# A helical minibinder against the kinase BtrW

The binder covered a largely helical surface of the serine/threonine-protein kinase BtrW from Pseudoprimorskyibacter insulae. This surface combined hydrophobic side chains with polar and acidic ones and was bordered by loops. The binder, a 72-residue miniprotein, lay against it with two helices. All structures and binding effects described here were computed rather than measured, and they may be mistaken.

Target sequence: MPRHIHTRHRYEIPLLNMTFLSHPAKVTKVMAHISAIAKRHRFGGDLTSNLQIASAEAINNISEHGYRGSELGRIGLSVARTPRHINVYLQDFGRPMPAGLLQNVMLPGFGENGGDLPEGGFGLYLIQTVTSAFQYRRRAASNEWTLSFRRY

Starting binder sequence: MKKKKKSKKSEEKKEKRARIAKRLLTYLEILQDNAGQEPSESSGDAGVVESIENIQKIEKILMEFLERVLRR

Predicted complex (target, then binder):
Amino acid sequence: MPRHIHTRHRYEIPLLNMTFLSHPAKVTKVMAHISAIAKRHRFGGDLTSNLQIASAEAINNISEHGYRGSELGRIGLSVARTPRHINVYLQDFGRPMPAGLLQNVMLPGFGENGGDLPEGGFGLYLIQTVTSAFQYRRRAASNEWTLSFRRY
Amino acid sequence: MKKKKKSKKSEEKKEKRARIAKRLLTYLEILQDNAGQEPSESSGDAGVVESIENIQKIEKILMEFLERVLRR
Repeated sequence: MPRHIHTRHRYEIPLLNMTFLSHPAKVTKVMAHISAIAKRHRFGGDLTSNLQIASAEAINNISEHGYRGSELGRIGLSVARTPRHINVYLQDFGRPMPAGLLQNVMLPGFGENGGDLPEGGFGLYLIQTVTSAFQYRRRAASNEWTLSFRRY
Repeated sequence: MKKKKKSKKSEEKKEKRARIAKRLLTYLEILQDNAGQEPSESSGDAGVVESIENIQKIEKILMEFLERVLRR
């Protein structure tokens, strides 16, 4: 099991490593795996919810924007912990996130004139809300996501 | 050659809103399913109060988005 796909801290303890396709059914399975490690390591309900919600939204963004709904896009997910944080690392090979979506990470205006939910903006706002840090990085051929959660 | 199907675009938008609503309901269920689970590491009284406030904030946000998605 590779410990530092993204060259992170050497004292990270790996908890989960999986690769899956951008099929909608896989989000449910990933959330179940996160729940299992969270229960095994007794993270508590709040941290478990944050992990599940943020990971699910990140995967949904990758599937809808990176892969444009294709169910054959490859997604890698790793979860690791340090004394003070849980880190979720995601990698995909889809299209880069549009700059406008990243700028909508702030609280989106709840459209009084249309009521339409902003595409992707809700998910990224939710990710920012439930994480202590959120990073997105575009490489030459891949996207890398880091979601960090305080254990305390 | 270029054909615009307004009924198809409207139907796709309706389907997208339904997927978003389902997603939001799932997240509300996650909050409920995990409620009350205690961490292995003591966070103290201040940590418990801050955690409750964060859960209420997240639930409020999910409910507001769900209301807007379902308003149509």

Each mutant was made from the best design then available, called the template, and compared with it. Residues belong to the binder unless assigned to the target.

## 1. Positions 51 and 72

With S51->R and R72->Q, affinity for the target was predicted to increase. In the second helix, a serine hydrogen bond to target D46 gave way to arginine packing, plausibly helped by the opposite charges. At the C-terminus, glutamine gave up the salt bridge to target D116, while nearby R68 gained contact with target L117. Neither change could be credited alone, and both entered the template.

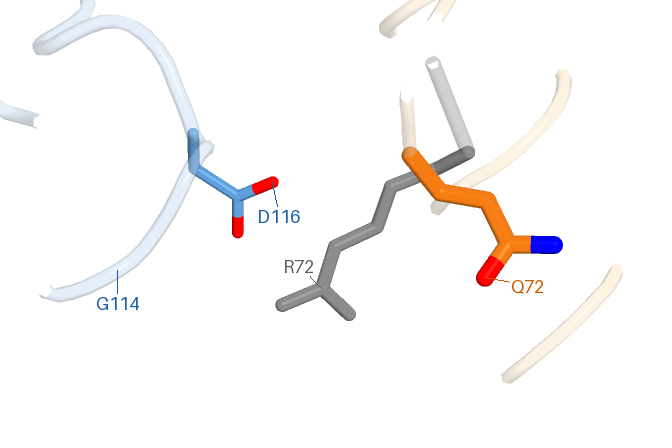
R72->Q beside target G114 and D116, with the old side chain gray, the new one orange and target residues blue. In every panel, a dashed line is a polar contact in that particular model; the discussion ignores those that don't recur across predictions.

## 2. Positions 13 and 51

Following K13->R and R51->A, predicted binding was reduced. In the first helix, K13 had formed a salt bridge with target D116, but arginine found no steady partner. A51 touched target D46 and L47 but offered no positive charge. Weaker attraction to either aspartate may have contributed, and the template was retained.

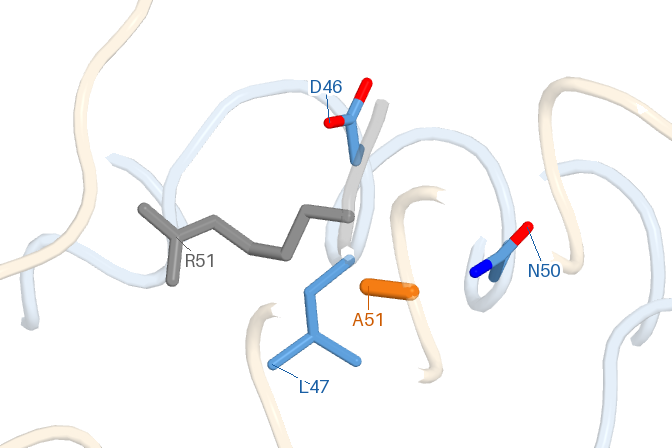
R51->A near target D46, L47 and N50, with the old binder superposed on the new pose.

## 3. Positions 16 and 68

With the template as the baseline, K16->V and R68->L left predicted affinity about level. Position 16, in the first helix, exchanged contact with target E119 for L117, while position 68, in the second, lost its hold on that same leucine. The contacts may have been minor or may have offset each other. Neither change was kept.

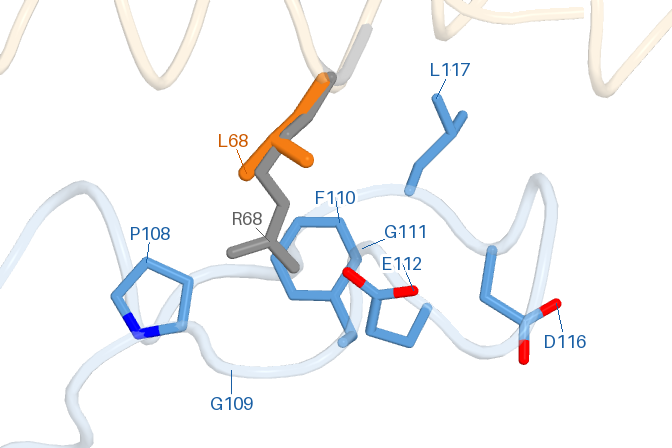
R68->L beside target P108 to E112, D116 and L117.

## 4. Positions 27 and 39

Y27->K with P39->E gave a much worse predicted binder and was discarded. From the first helix, Y27 had packed against target I53, A56, E57 and L126 and donated a hydrogen bond to E57. Lysine formed a salt bridge with E57 but lost A56 and L126, suggesting that charge was a poor substitute for the ring. E39 also gave up proline's packing against target G44, so the blame could not be divided.

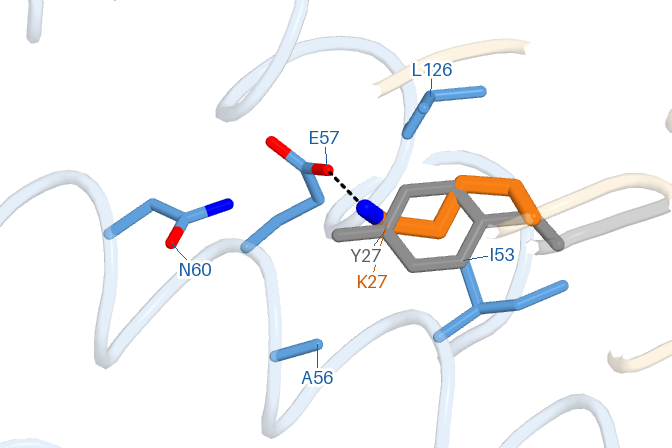
Y27->K among target I53, A56, E57, N60 and L126.

## 5. Positions 51 and 61

All told, the R51->N, I61->S mutant was expected to bind more weakly. Asparagine scarcely reached target D46. In the second helix, I61 had rested against target Y125 and T129, whereas serine offered only a hydrogen bond to Y125. Both changes shortened a side chain and probably cost useful packing, so the template stood.

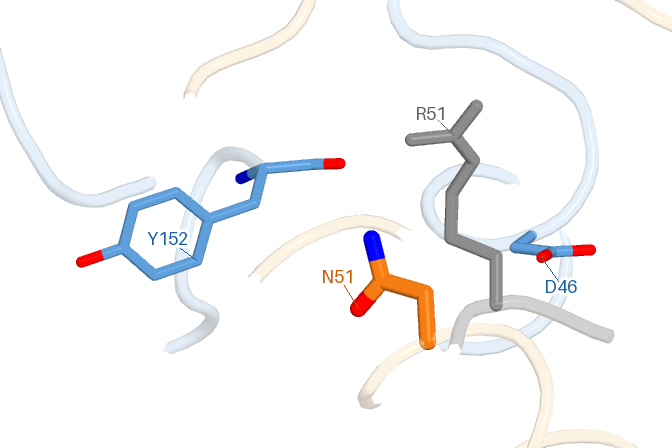
R51->N near target D46 and Y152.

## 6. Position 27

If Y27->A was introduced, the template remained by far the better predicted binder. Alanine still touched target I53 and L126 but lost A56 and the hydrogen bond to E57. The binder shifted, and Q37 came away from target G44 and G45. This single change suggested that the tyrosine helped to seat the whole helix.

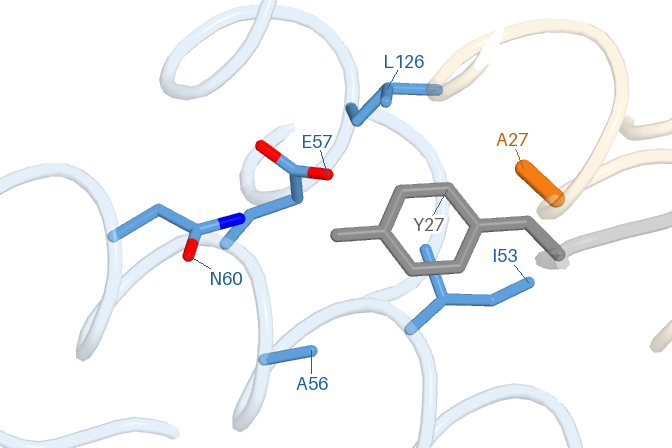
Y27->A facing target I53, A56, E57, N60 and L126.

## 7. Positions 37 and 61

With Q37->K and I61->Q, affinity was predicted to fall sharply, and the pair was dropped. Late in the first helix, Q37 had packed against target G44 and made a backbone hydrogen bond with G45, which lysine only grazed. S40 also left target R42. Q61 hydrogen-bonded to target Y125 and T129, but these bonds apparently did not compensate, and may themselves have been a poor trade for isoleucine's nonpolar contact.

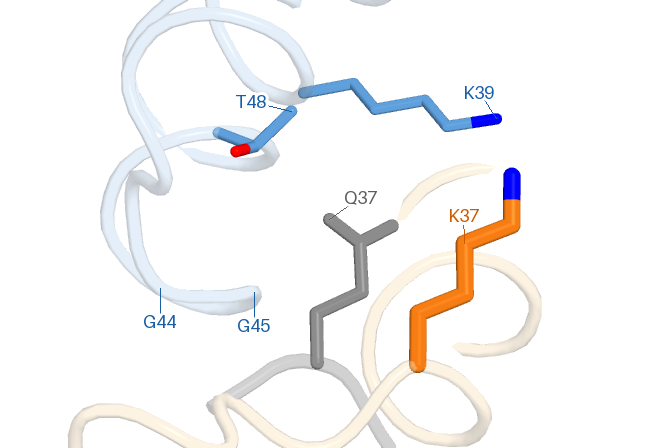
Q37->K near target K39, G44, G45 and T48.

## 8. Position 27

Following Y27->W, modelled binding was greatly reduced. Tryptophan preserved packing against target I53, A56 and E57, and a hydrogen bond to E57, but lost L126. R23, a turn away, switched its salt bridge from target E64 to E57. Since smaller side chains had also fared badly, the site seemed to favor tyrosine's particular shape, and Y27 stayed.

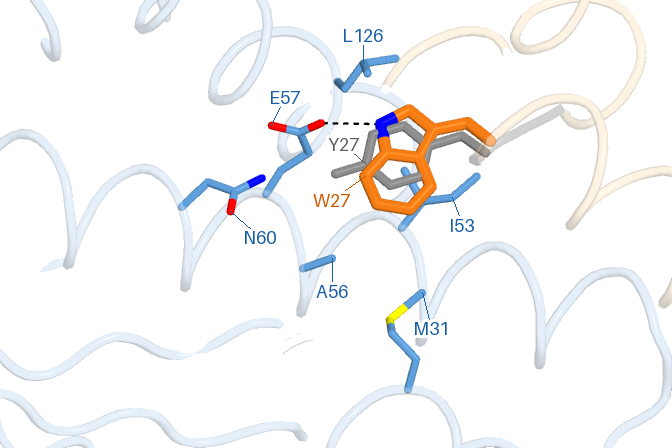
Y27->W among target M31, I53, A56, E57, N60 and L126.

## 9. Position 37

Relative to the template, Q37->M kept predicted affinity near baseline. Methionine maintained the backbone hydrogen bond with target G45 and extended the packing from G44 to target A38, K39 and T48. The wider contact brought no evident benefit, perhaps because it lay at the rim of the interface. The change was not adopted.

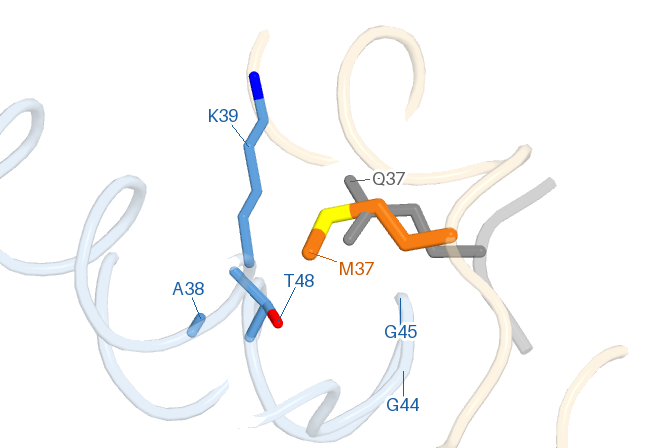
Q37->M against target A38, K39, G44, G45 and T48.

## 10. Position 34

N34->Q produced a far weaker predicted binder. In the first helix, N34 had hydrogen-bonded to target S49 and Q52 while packing against G45 and T48. Glutamine still packed there but lost the hydrogen bonds, and Q37 and P39 withdrew from target G44. An extra methylene presumably carried the amide out of register with its partners. Asparagine was retained.

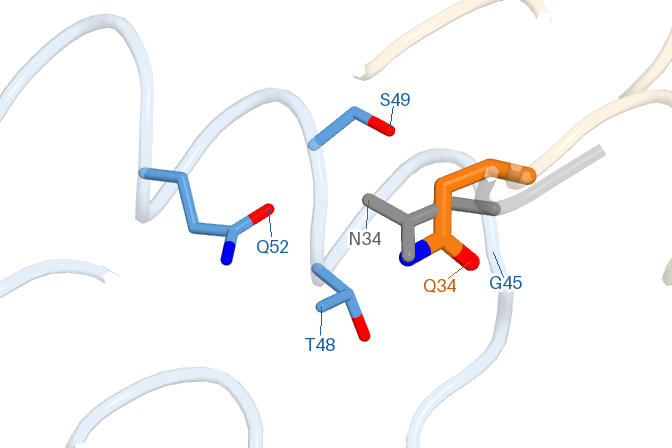
N34->Q beside target G45, T48, S49 and Q52.

## 11. Positions 38 and 51

On balance, the E38->D, R51->S mutant was predicted to bind more weakly and was set aside. Position 38, late in the first helix, had little target contact in either form. Serine recovered its original hydrogen bond to target D46 in place of arginine's packing, while Q37 and P39 lost target G44. The result again pointed toward R51, although the accompanying change prevented a firm assignment.

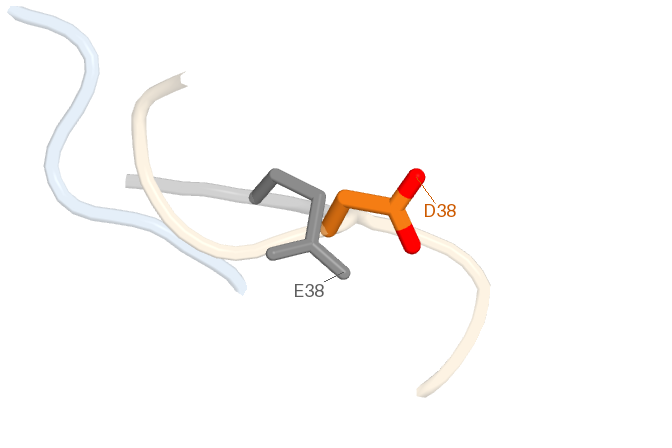
E38->D, with no target residue close enough to be drawn.

## 12. Position 34

Once N34->D was made, the template was by a wide margin the better binder in the prediction. Aspartate hydrogen-bonded to the backbone of target D46 instead of to S49 and Q52, and Q37 and P39 again lost their neighboring contacts. It matched asparagine in size but lacked the amide donor and brought negative charge near an acidic residue. The site thus appeared to select for both length and chemistry.

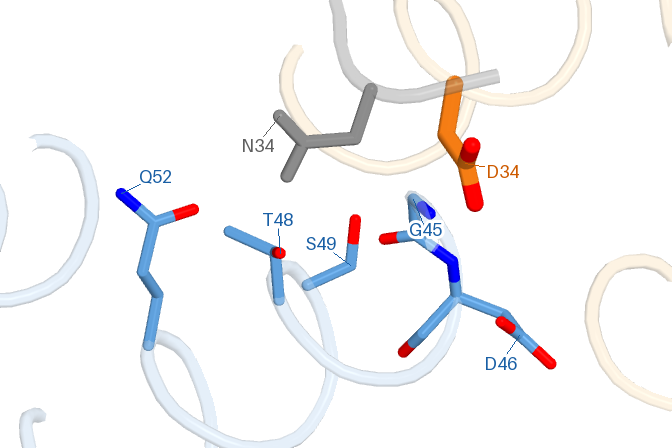
N34->D near target G45, D46, T48, S49 and Q52.

## 13. Positions 23 and 69

With R23->K and V69->Q, a large decrease in affinity was expected. R23 had packed against target N60 and formed a salt bridge with target E64, whereas lysine engaged only E57. Near the end of the second helix, glutamine lost valine's contact with target L117. Either the broad guanidinium group or the hydrophobic contact may have been missed, and neither change was kept.

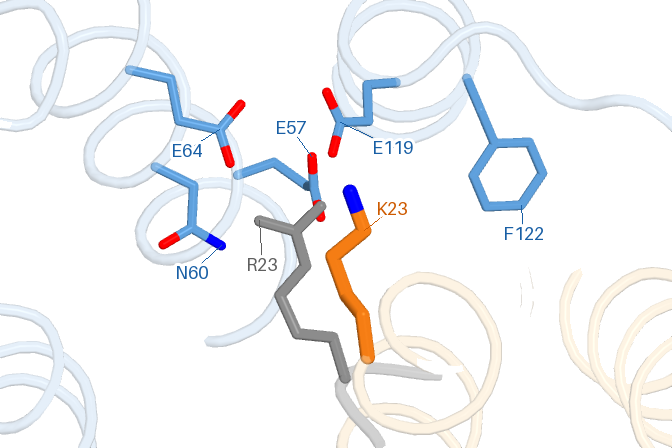
R23->K among target E57, N60, E64, E119 and F122.

## 14. Positions 62 and 69

Following L62->N and V69->A, predicted binding was severely reduced, and the mutant was rejected. These second-helix residues had packed against target L126 and L117, respectively. The mutant could not be placed reliably on the target, so its contacts were unknown. Making one side chain polar and shortening the other plausibly undermined the helix's hydrophobic face.

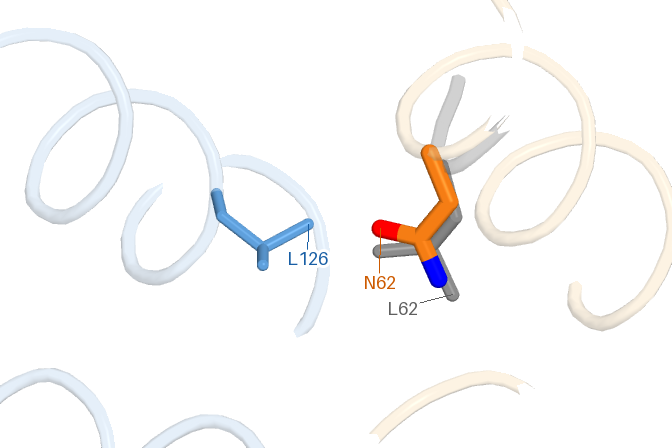
L62->N near target L126.

## 15. Position 65

Measured against the template's predicted affinity, F65->M made little difference. In the second helix, phenylalanine had packed against target L117, F122 and Y125. Methionine kept the aromatic partners and exchanged L117 for L126, suggesting that a flexible hydrophobic chain could stand in for the ring. With no gain, F65 remained.

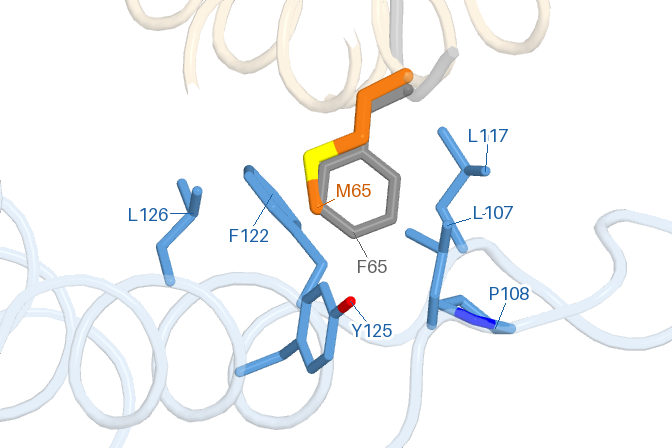
F65->M among target L107, P108, L117, F122, Y125 and L126.

## 16. Positions 31 and 34

L31->V with N34->D made a much poorer predicted binder and was not carried forward. Position 31, in the first helix, only brushed target S49 and I53 before and after. D34 hydrogen-bonded to target S49 but not Q52, and Q37 and P39 slipped from target G44. Because N34->D alone had been highly unfavorable, it probably sufficed to explain the loss.

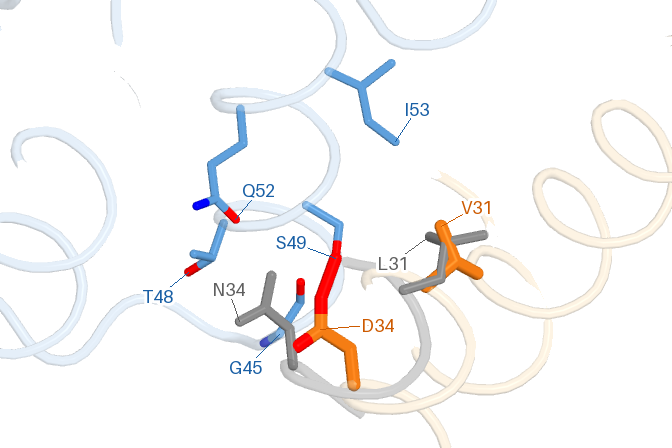
L31->V and N34->D beside target G45, T48, S49, Q52 and I53.

## 17. Position 39

Overall, the P39->F mutant was predicted to bind more strongly, and it became the template. Proline had packed against target G44, yet phenylalanine made no lasting target contact. Instead, E38 gained packing and a hydrogen bond to the backbone of target G45, while Q37 and S40 lost their backbone hydrogen bonds to the target. R23 gained a salt bridge to target E57, but so had many weaker mutants. The contacts did not clearly explain the gain, although removing proline may have let the end of the first helix settle differently.

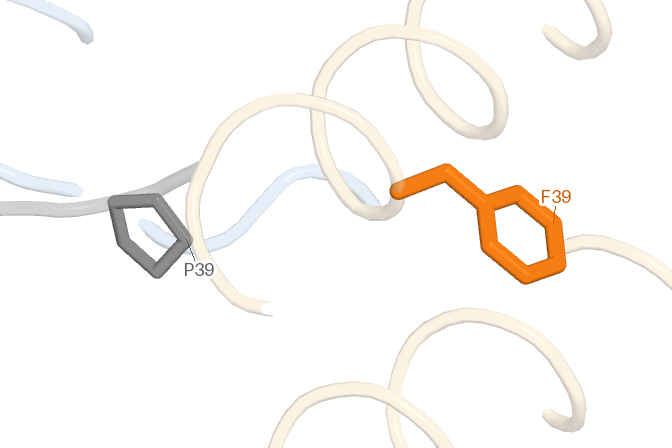
P39->F, with the old binder superposed on the new pose and no target residue close enough to be drawn.

## 18. Positions 55 and 65

If I55->L and F65->L were introduced, the new template was roughly matched as a predicted binder. Both second-helix positions kept their partners, target G45 and D46 for position 55 and target F122 and Y125 for position 65. As with methionine earlier, hydrophobic bulk seemed sufficient at 65. The template was left unchanged.

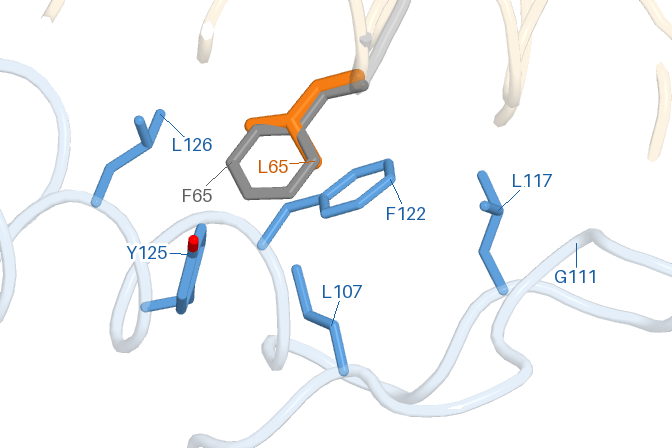
F65->L among target L107, G111, L117, F122, Y125 and L126.

## 19. Position 27

With Y27->A, now in the F39 background, affinity was predicted to decrease. Tyrosine's hydrogen bonds to target E57 and N60 disappeared, and of its packing partners only I53 remained. The penalty was smaller than before, possibly cushioned by new contacts such as I30 with target I53 and F65 with target F110. Tyrosine was kept.

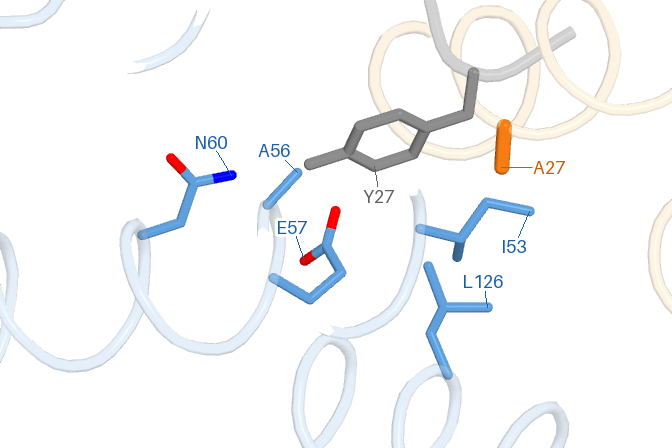
Y27->A facing target I53, A56, E57, N60 and L126.

## The design and its target

The best design was mutant 17, which carried S51->R, R72->Q and P39->F. It was predicted to bind far better than the starting design, with a confidently modelled interface.

Final binder sequence: MKKKKKSKKSEEKKEKRARIAKRLLTYLEILQDNAGQEFSESSGDAGVVERIENIQKIEKILMEFLERVLRQ

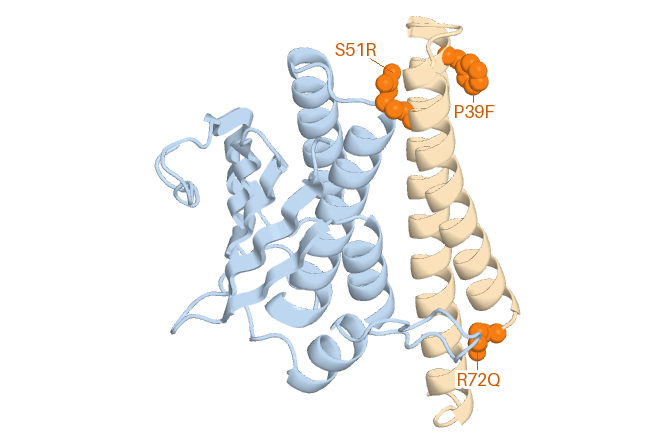
The whole final complex, with the target pale blue, the binder pale orange and side chains differing from the start as orange spheres.

The predictions most clearly favored two first-helix residues. Y27 combined packing on target I53, A56 and L126 with hydrogen bonds to E57 and N60, while N34 placed a short, neutral amide against target S49 and Q52. On evidence from paired changes only, they also favored R23 near target E57 and E64, and R51 beside target D46.

Along the second helix, the predictions favored a hydrophobic face, with I61 near target Y125, L62 on L126 and V69 on L117, though these too were changed only in pairs. Position 65 accepted phenylalanine, methionine or leucine against target F122 and Y125. At position 39, phenylalanine was preferred to proline without itself holding the target.

The changes to avoid, by these predictions, were shrinking or enlarging Y27, lengthening or charging N34, and probably shortening R51 or trading the second helix's hydrophobic packing for polar contacts.